Tuning a nanobody against a BamD-like protein

Our target was a BamD-like outer membrane lipoprotein from an unclassified member of the Elusimicrobiota, or possibly one domain of it: MRNFFLALALFIGAMVWLRDWAATGKMDNFIAAREDPDATPAVLDLLARMHDTFGEDELAVHYAKWLIRDYPGWKGEDRTRYRLGLKYEGMGRRDLAKEQFDVLKDSFTHTNYGKLGRIKSDSYRY

The starting nanobody, numbered sequentially along its chain, was: EVQLVESGGGLVQAGGSLRLSCVASGITVSDVALAWYRQPPGNERDWVATIGRKYIYYADSVKGRFTVSRDNAKNTLYLQMNSLEPEDTATYYCWDRDTQIWGQGTLVTVSS

A model of the two together, with the target as the first chain:
Amino acid sequence: MRNFFLALALFIGAMVWLRDWAATGKMDNFIAAREDPDATPAVLDLLARMHDTFGEDELAVHYAKWLIRDYPGWKGEDRTRYRLGLKYEGMGRRDLAKEQFDVLKDSFTHTNYGKLGRIKSDSYRY
Amino acid sequence: EVQLVESGGGLVQAGGSLRLSCVASGITVSDVALAWYRQPPGNERDWVATIGRKYIYYADSVKGRFTVSRDNAKNTLYLQMNSLEPEDTATYYCWDRDTQIWGQGTLVTVSS
């Protein structure tokens, strides 16, 4: 039990440190210095999801947009776009959300997230 | 303003090769993310490959058989299709991610 609480405290401390590092731009510099077509988008996806989980909306959007801009076609792009669309909805940015869902409807028809995006896109037709 | 015109489709025997072209205007092919999609007869459009500024990603069904490239001087995107199979029969479309503009498509028929 003591070892579990020590491990939890180390995990929380590491998470706080990583969020501070991302906020200062050091994380971005580290990522940009070592690009890989498979590893880098996976790291960006993880960072977007972690910041979303902790309510850091602008950082979540930042890493999701970086993934979409620089790694189009990566296997997780559809999920990233769907999550980004939902994030924009929660932020009151329906125009940006619709943009993501329209791309999912038009270009990701072969995936489950593409189908979910179609449902969302159709709901915006009024 | 933005136009994408596909060409190079036709009839080919199984095991054969075919090269499709997508001539772009209104955009610079090296600056944008472009993709190839295909629509088999009676089915929905399927993703084939995407070329971004730095990296190319392929659908699992075409990896090792299809290659995407571009010729910046001709502002043209290419799809080299090798080891064609009858299930590759489809209308192939070029697509620009930023403008969401589709080309008119070019039909590829692979006979057994």

The site had two parts. The nanobody's CDR2 lay against target loops bearing Pro37 and Tyr71 to Trp74, flanked by the acidic Glu35 and Asp70. Its CDR3 and framework faced the target's Glu77 and the stretch around Ser107. All structures and effects here were computed, and none was confirmed by experiment.

Each mutant was built on the working design, the best one so far, and compared with it. Mutations carried forward only when a mutant took over that role.

We began with Y55L, Y57D and W95F. The binder's Tyr55 had rested on the target's Pro37 and Tyr71, and Trp95 on Ser107. Tyr57 had covered Pro37 and Tyr71 through Trp74, hydrogen bonding to the Pro37 backbone. In this mutant, the predicted grip on the target was far weaker than at the start. No reliable pose emerged, perhaps because both CDR2 rings were gone.

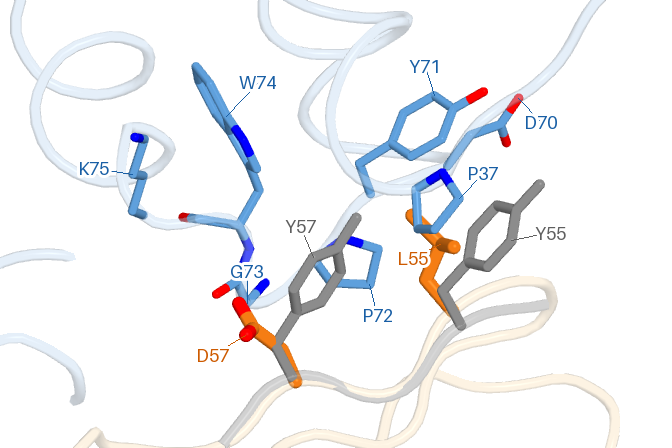
Y57D and Y55L laid onto the earlier pose near target Pro37 and Tyr71 to Trp74, with old side chains gray, new ones orange and target residues blue. Here and below, any dashes link polar atoms that lie close in one sampled model; only those that persist from model to model count as bonds in the text.

Next came A33I, Y55F and Q100R. Ala33 had touched the target's Pro72, Tyr55 had lain on Pro37 and Tyr71, and Gln100 had only grazed Asp102, Val103 and Asp106. Predicted binding moved upward, and this became the working design. Ile33 stayed on Pro72, Phe55 added contact with Glu35, and Arg100 formed a salt bridge with Asp106. The binder's Lys54 also paired with Asp70, while its Arg97 left Pro72. Better charge pairing plausibly helped, though no mutation was tested alone.

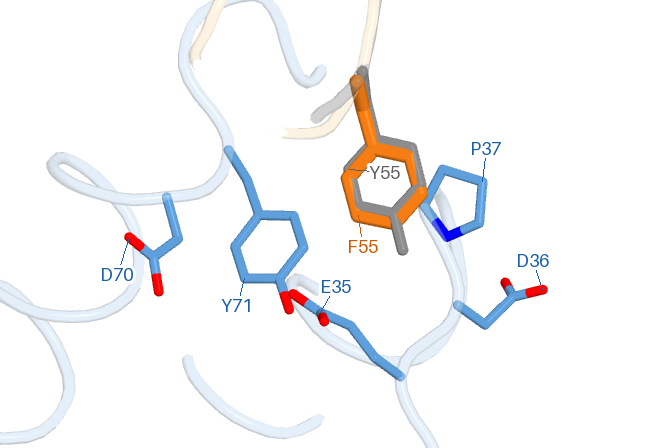
Y55F beside target Glu35, Pro37 and Tyr71.

I33P and F55K replaced the isoleucine on the target's Pro72 and the ring against Glu35, Pro37 and Tyr71. The mutant showed much poorer predicted binding, with no trustworthy pose. Proline may have distorted CDR1, and lysine offered no flat face for packing.

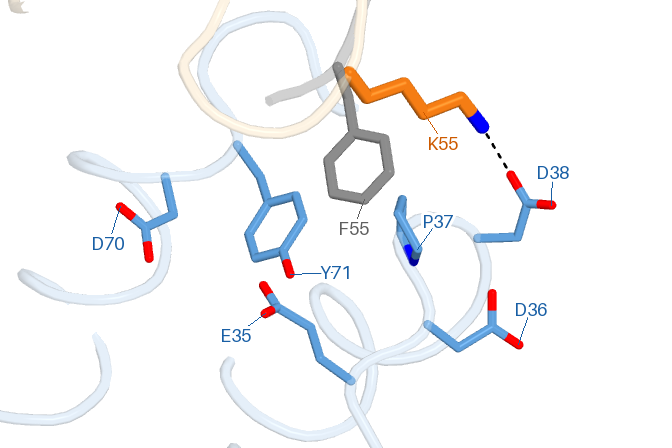
F55K near target Glu35, Pro37 and Tyr71.

T50Y and R100N changed the threonine against the target's Pro72 and Gly73 and the arginine paired with Asp106. Here the modelled association was far weaker, and its geometry uncertain. Tyrosine may have crowded the loop, while neutral asparagine could not form a salt bridge.

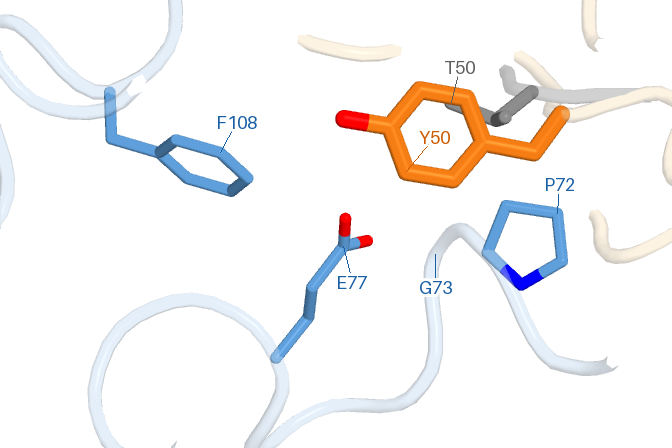
T50Y beside target Pro72 and Gly73.

T50N and F55V altered that same threonine on the target's Pro72 and Gly73, plus the ring on Glu35, Pro37 and Tyr71. Predicted binding fell steeply, leaving no dependable pose. Asparagine lacked threonine's methyl group and valine was short, so both may have packed poorly.

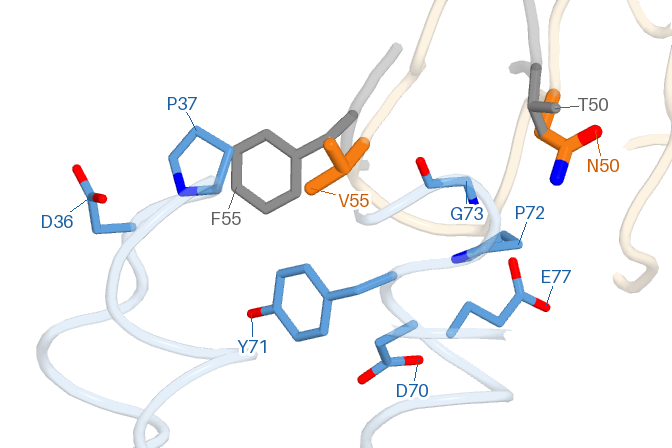
F55V and T50N near target Pro37, Tyr71, Pro72 and Gly73.

I33W and T50W replaced two residues that shared the target's Pro72. This mutant showed far poorer computed binding and could not be placed with confidence. Two tryptophans were probably too bulky for that space.

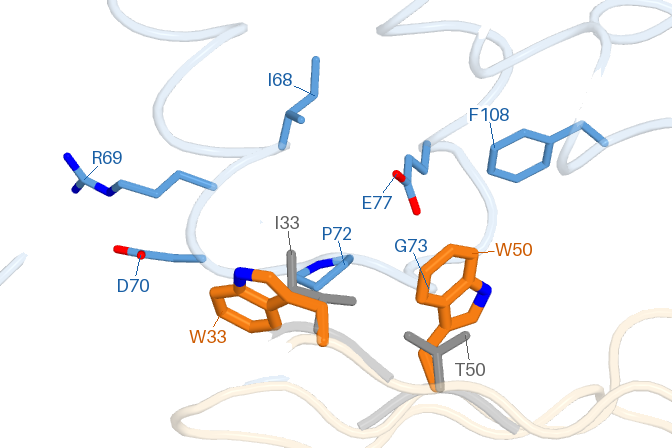
T50W and I33W around target Pro72 and Gly73.

Then came Y57H, R97K and R100H. Tyr57 had spanned the target's Pro37 and Tyr71 loops, Arg97 had paired with Glu77, and Arg100 with Asp106. The predicted attachment was much weaker, with no settled pose. Smaller, mostly neutral histidine may have replaced neither tyrosine's surface nor arginine's charge.

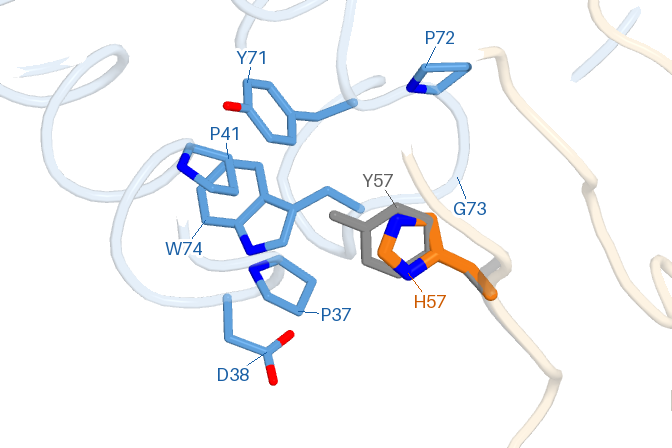
Y57H laid onto the earlier pose near target Pro37 and Tyr71 to Trp74.

R97Y, D98Y and R100Q changed the arginines paired with the target's Glu77 and Asp106, and an aspartate with no steady partner. Predicted binding dropped sharply, and no convincing pose remained. Losing both salt bridges was one possible cause.

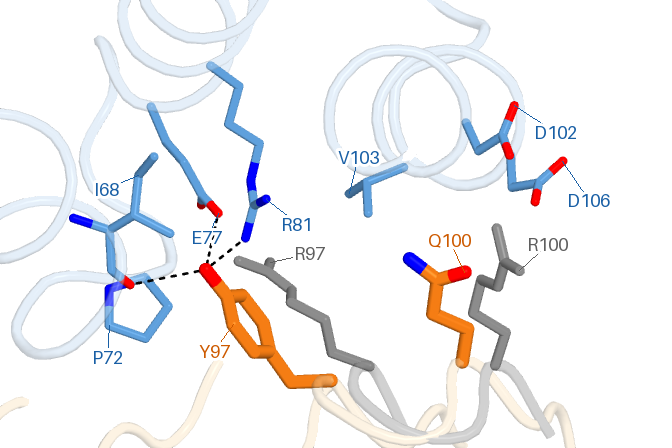
R97Y and R100Q near target Glu77, Arg81 and Asp106.

F55N and Y57I replaced the two rings that shared the target's Pro37 and Tyr71. The mutant showed much poorer modelled binding and no reliable pose. Again, this proline-bearing surface seemed to prefer aromatic partners.

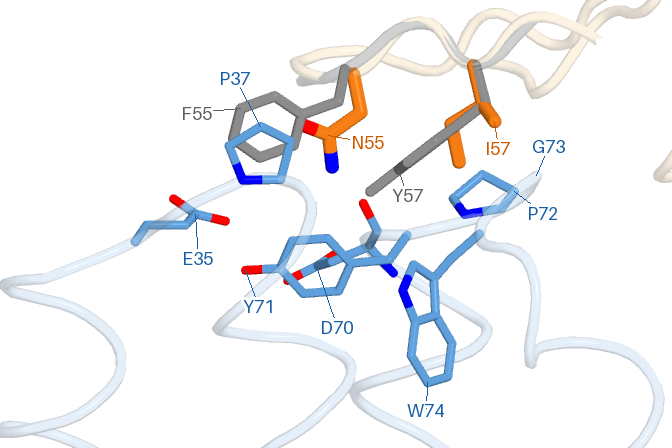
Y57I and F55N laid onto the earlier pose near target Pro37, Tyr71 and Pro72.

R97Y and R100P exchanged the arginines that reached the target's Glu77 and Asp106. The computed hold was far weaker, with no clear pose. Both salt bridges were again impossible, and proline may have constrained CDR3.

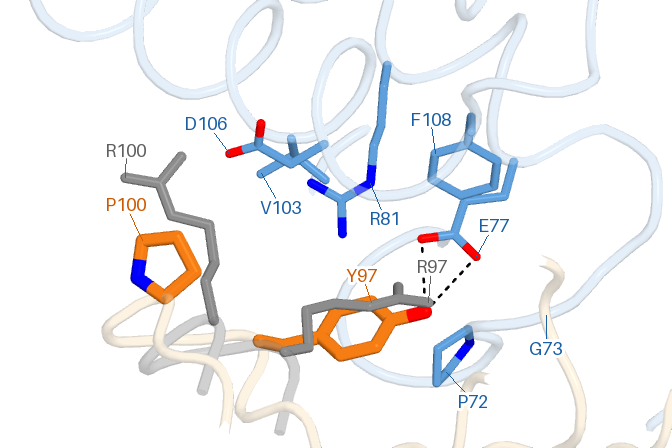
R97Y and R100P near target Glu77, Arg81 and Asp106.

W95H and R97Y came next. Trp95 had rested on the target's Ser107, and Arg97 had paired with Glu77 close to the like-charged Arg81. Predicted binding rose sharply, making this the working design. His95 both touched and hydrogen bonded to Ser107, and Tyr97 lay on Ser107 and Phe108. The binder's Tyr37 also met His110, and its Lys54 packed against Asp70. A compact polar ring probably suited the serine, though Tyr97 could have contributed.

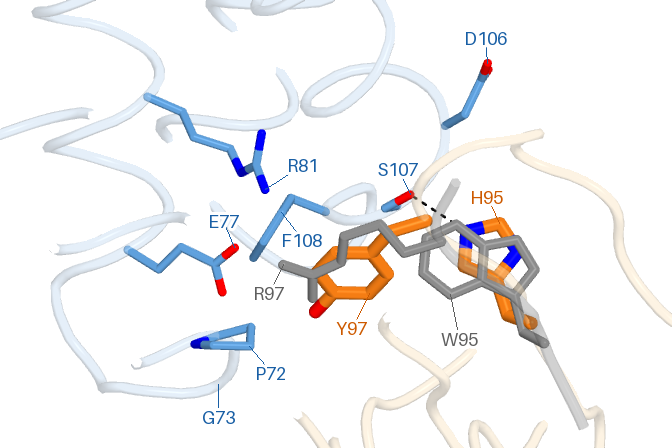
R97Y and W95H near target Glu77, Ser107 and Phe108.

S30A and Y97R changed a serine with no steady contact and the tyrosine on the target's Ser107 and Phe108. The mutant showed better predicted binding and became the working design. Ala30 also lacked a partner, while Arg97 regained Glu77 and touched Phe108, despite nearby Arg81. The salt bridge was the likelier cause, suggesting that His95 had driven the preceding gain.

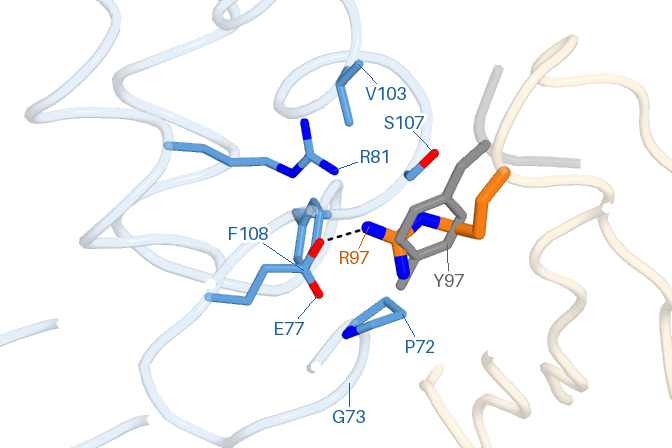
Y97R near target Glu77, Arg81 and Phe108.

Y57T and R100Q replaced the ring spanning the target's Pro37 and Tyr71 loops and the arginine now lying along Asp102, Val103 and Asp106. The predicted grip was far weaker than in the working design, and the pose uncertain. Threonine was probably too small to cover both loops.

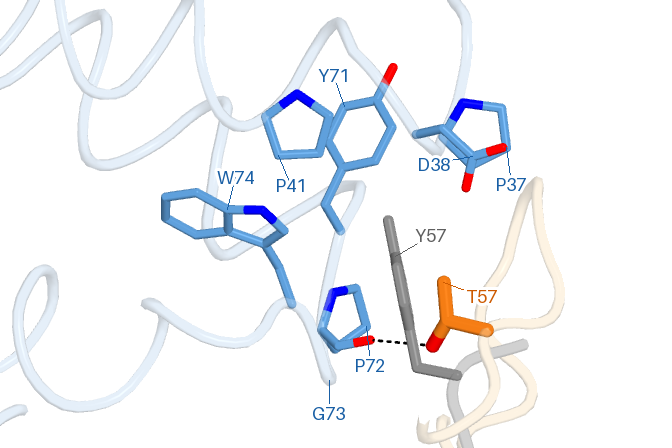
Y57T near target Pro37 and Tyr71 to Trp74.

R53M and R97K followed. Arg53 had sat near the target's like-charged Arg69, and Arg97 had engaged Glu77 and Phe108. Predicted binding went steeply downward. Met53 found no steady partner, Lys97 kept Glu77 but lost Phe108, and the binder's Arg100 gained a salt bridge with Asp102. Those modest shifts did not explain so large a loss.

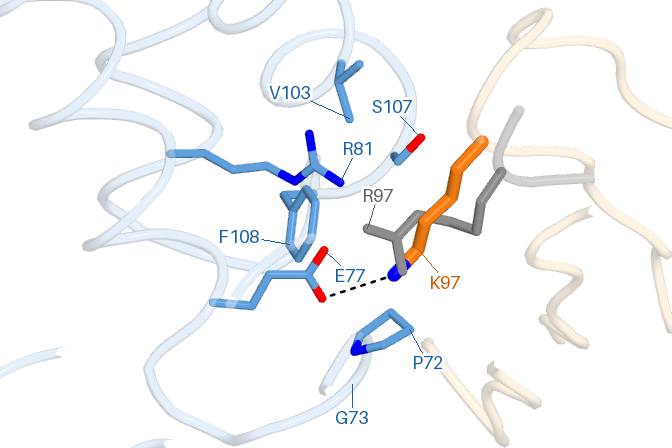
R97K near target Glu77, Arg81 and Phe108.

Y57W and R100P changed the tyrosine hydrogen bonded to the target's Pro37 backbone and the arginine paired with Asp106. This mutant showed poorer predicted binding. Trp57 covered the same residues without the hydrogen bond, and Pro100 only brushed Asp106. The binder's Arg97 gained a hydrogen bond to the Pro72 backbone, but its Thr50 lost Gly73 and its Lys54 lost the Asp70 salt bridge. A large ring apparently preserved the pose, while lost polar contacts likely hurt.

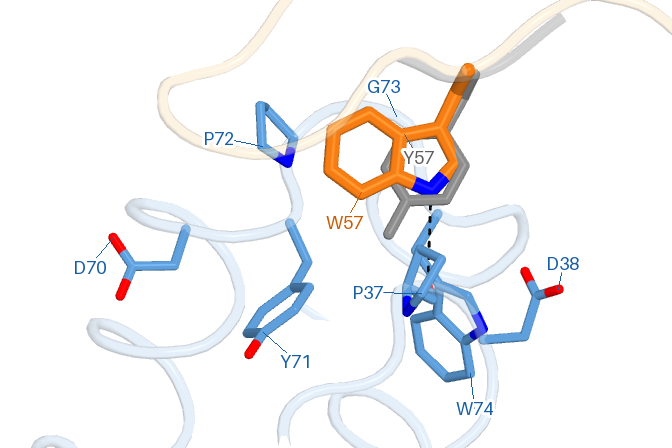
Y57W near target Pro37 and Tyr71 to Trp74.

H95W and R97Y replaced the histidine bonded to the target's Ser107 and the arginine on Glu77 and Phe108. The modelled association was far weaker. Trp95 touched Ser107 without a hydrogen bond, while Tyr97 lay on Pro72 and hydrogen bonded to Glu77. Since Tyr97 had done well beside His95, losing histidine was probably the larger cost.

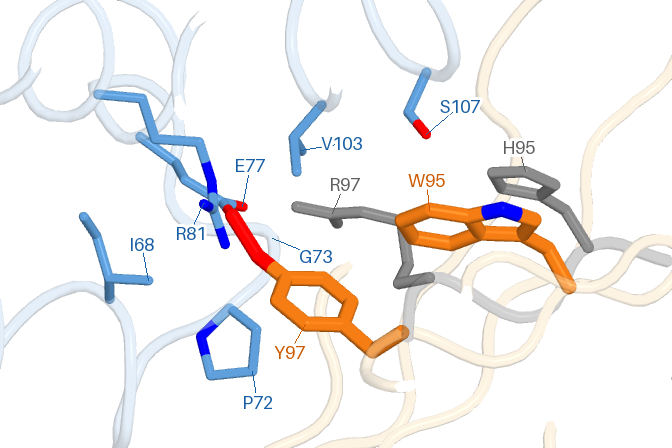
R97Y and H95W near target Pro72, Glu77 and Ser107.

Then came I33A, R97Y and R100Q. Ile33 had touched the target's Pro72, Arg97 had met Glu77 and Phe108, and Arg100 had lain along Asp102, Val103 and Asp106. Predicted binding declined. Ala33 kept Pro72, Tyr97 lay on Ser107 and Phe108, and Gln100 touched Val103 and hydrogen bonded to Ser107. These neutral contacts apparently did not make up for the lost salt bridges.

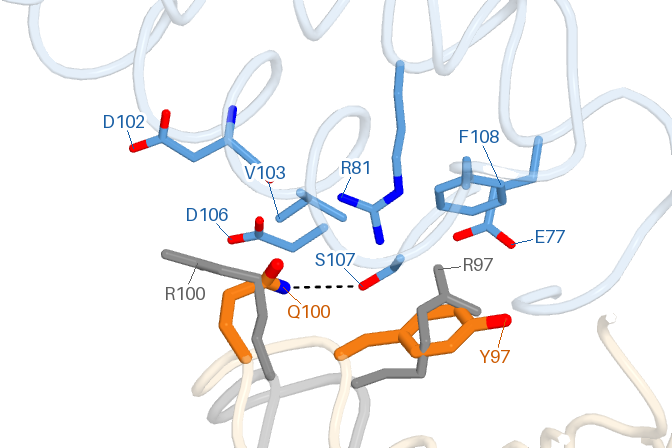
R97Y and R100Q near target Glu77, Val103, Asp106 and Ser107.

The best design overall carried S30A, A33I, Y55F, W95H and Q100R, and was predicted to bind far better than the start, with a confidently modelled interface: EVQLVESGGGLVQAGGSLRLSCVASGITVADVILAWYRQPPGNERDWVATIGRKFIYYADSVKGRFTVSRDNAKNTLYLQMNSLEPEDTATYYCHDRDTRIWGQGTLVTVSS

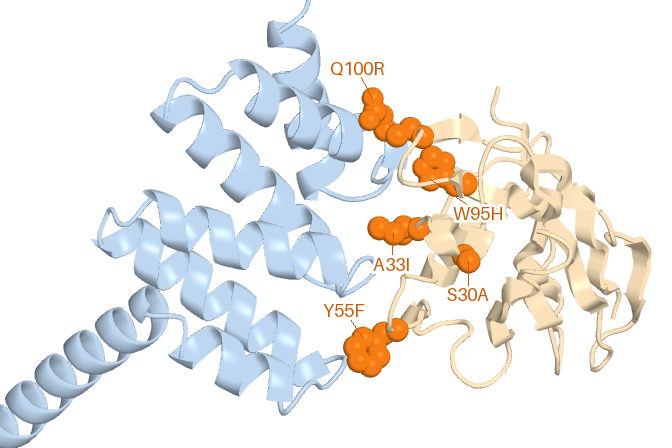
The final complex, with the target pale blue, the binder pale orange and side chains differing from the start as orange spheres.

So what did this target want? Against its Pro37 and Tyr71 loops, the predictions favored aromatic rings at binder positions 55 and 57, especially Tyr57 with its hydrogen bond. Beside the target's Pro72, they favored the binder's modestly sized Ile33 and Thr50. In CDR3, they favored His95 facing the target's Ser107, Arg97 facing Glu77 and Phe108, and Arg100 facing Asp106. The binder's Lys54, paired with the target's Glu35 and Asp70, and its framework Tyr37 and Trp47, on Ser107 and His110, also held the modelled interface but were never varied.

The predictions argued against stripping the CDR2 rings, adding bulk at binder positions 33 and 50, or removing both CDR3 arginines. Because mutations always came in groups, each single-position preference remained an inference.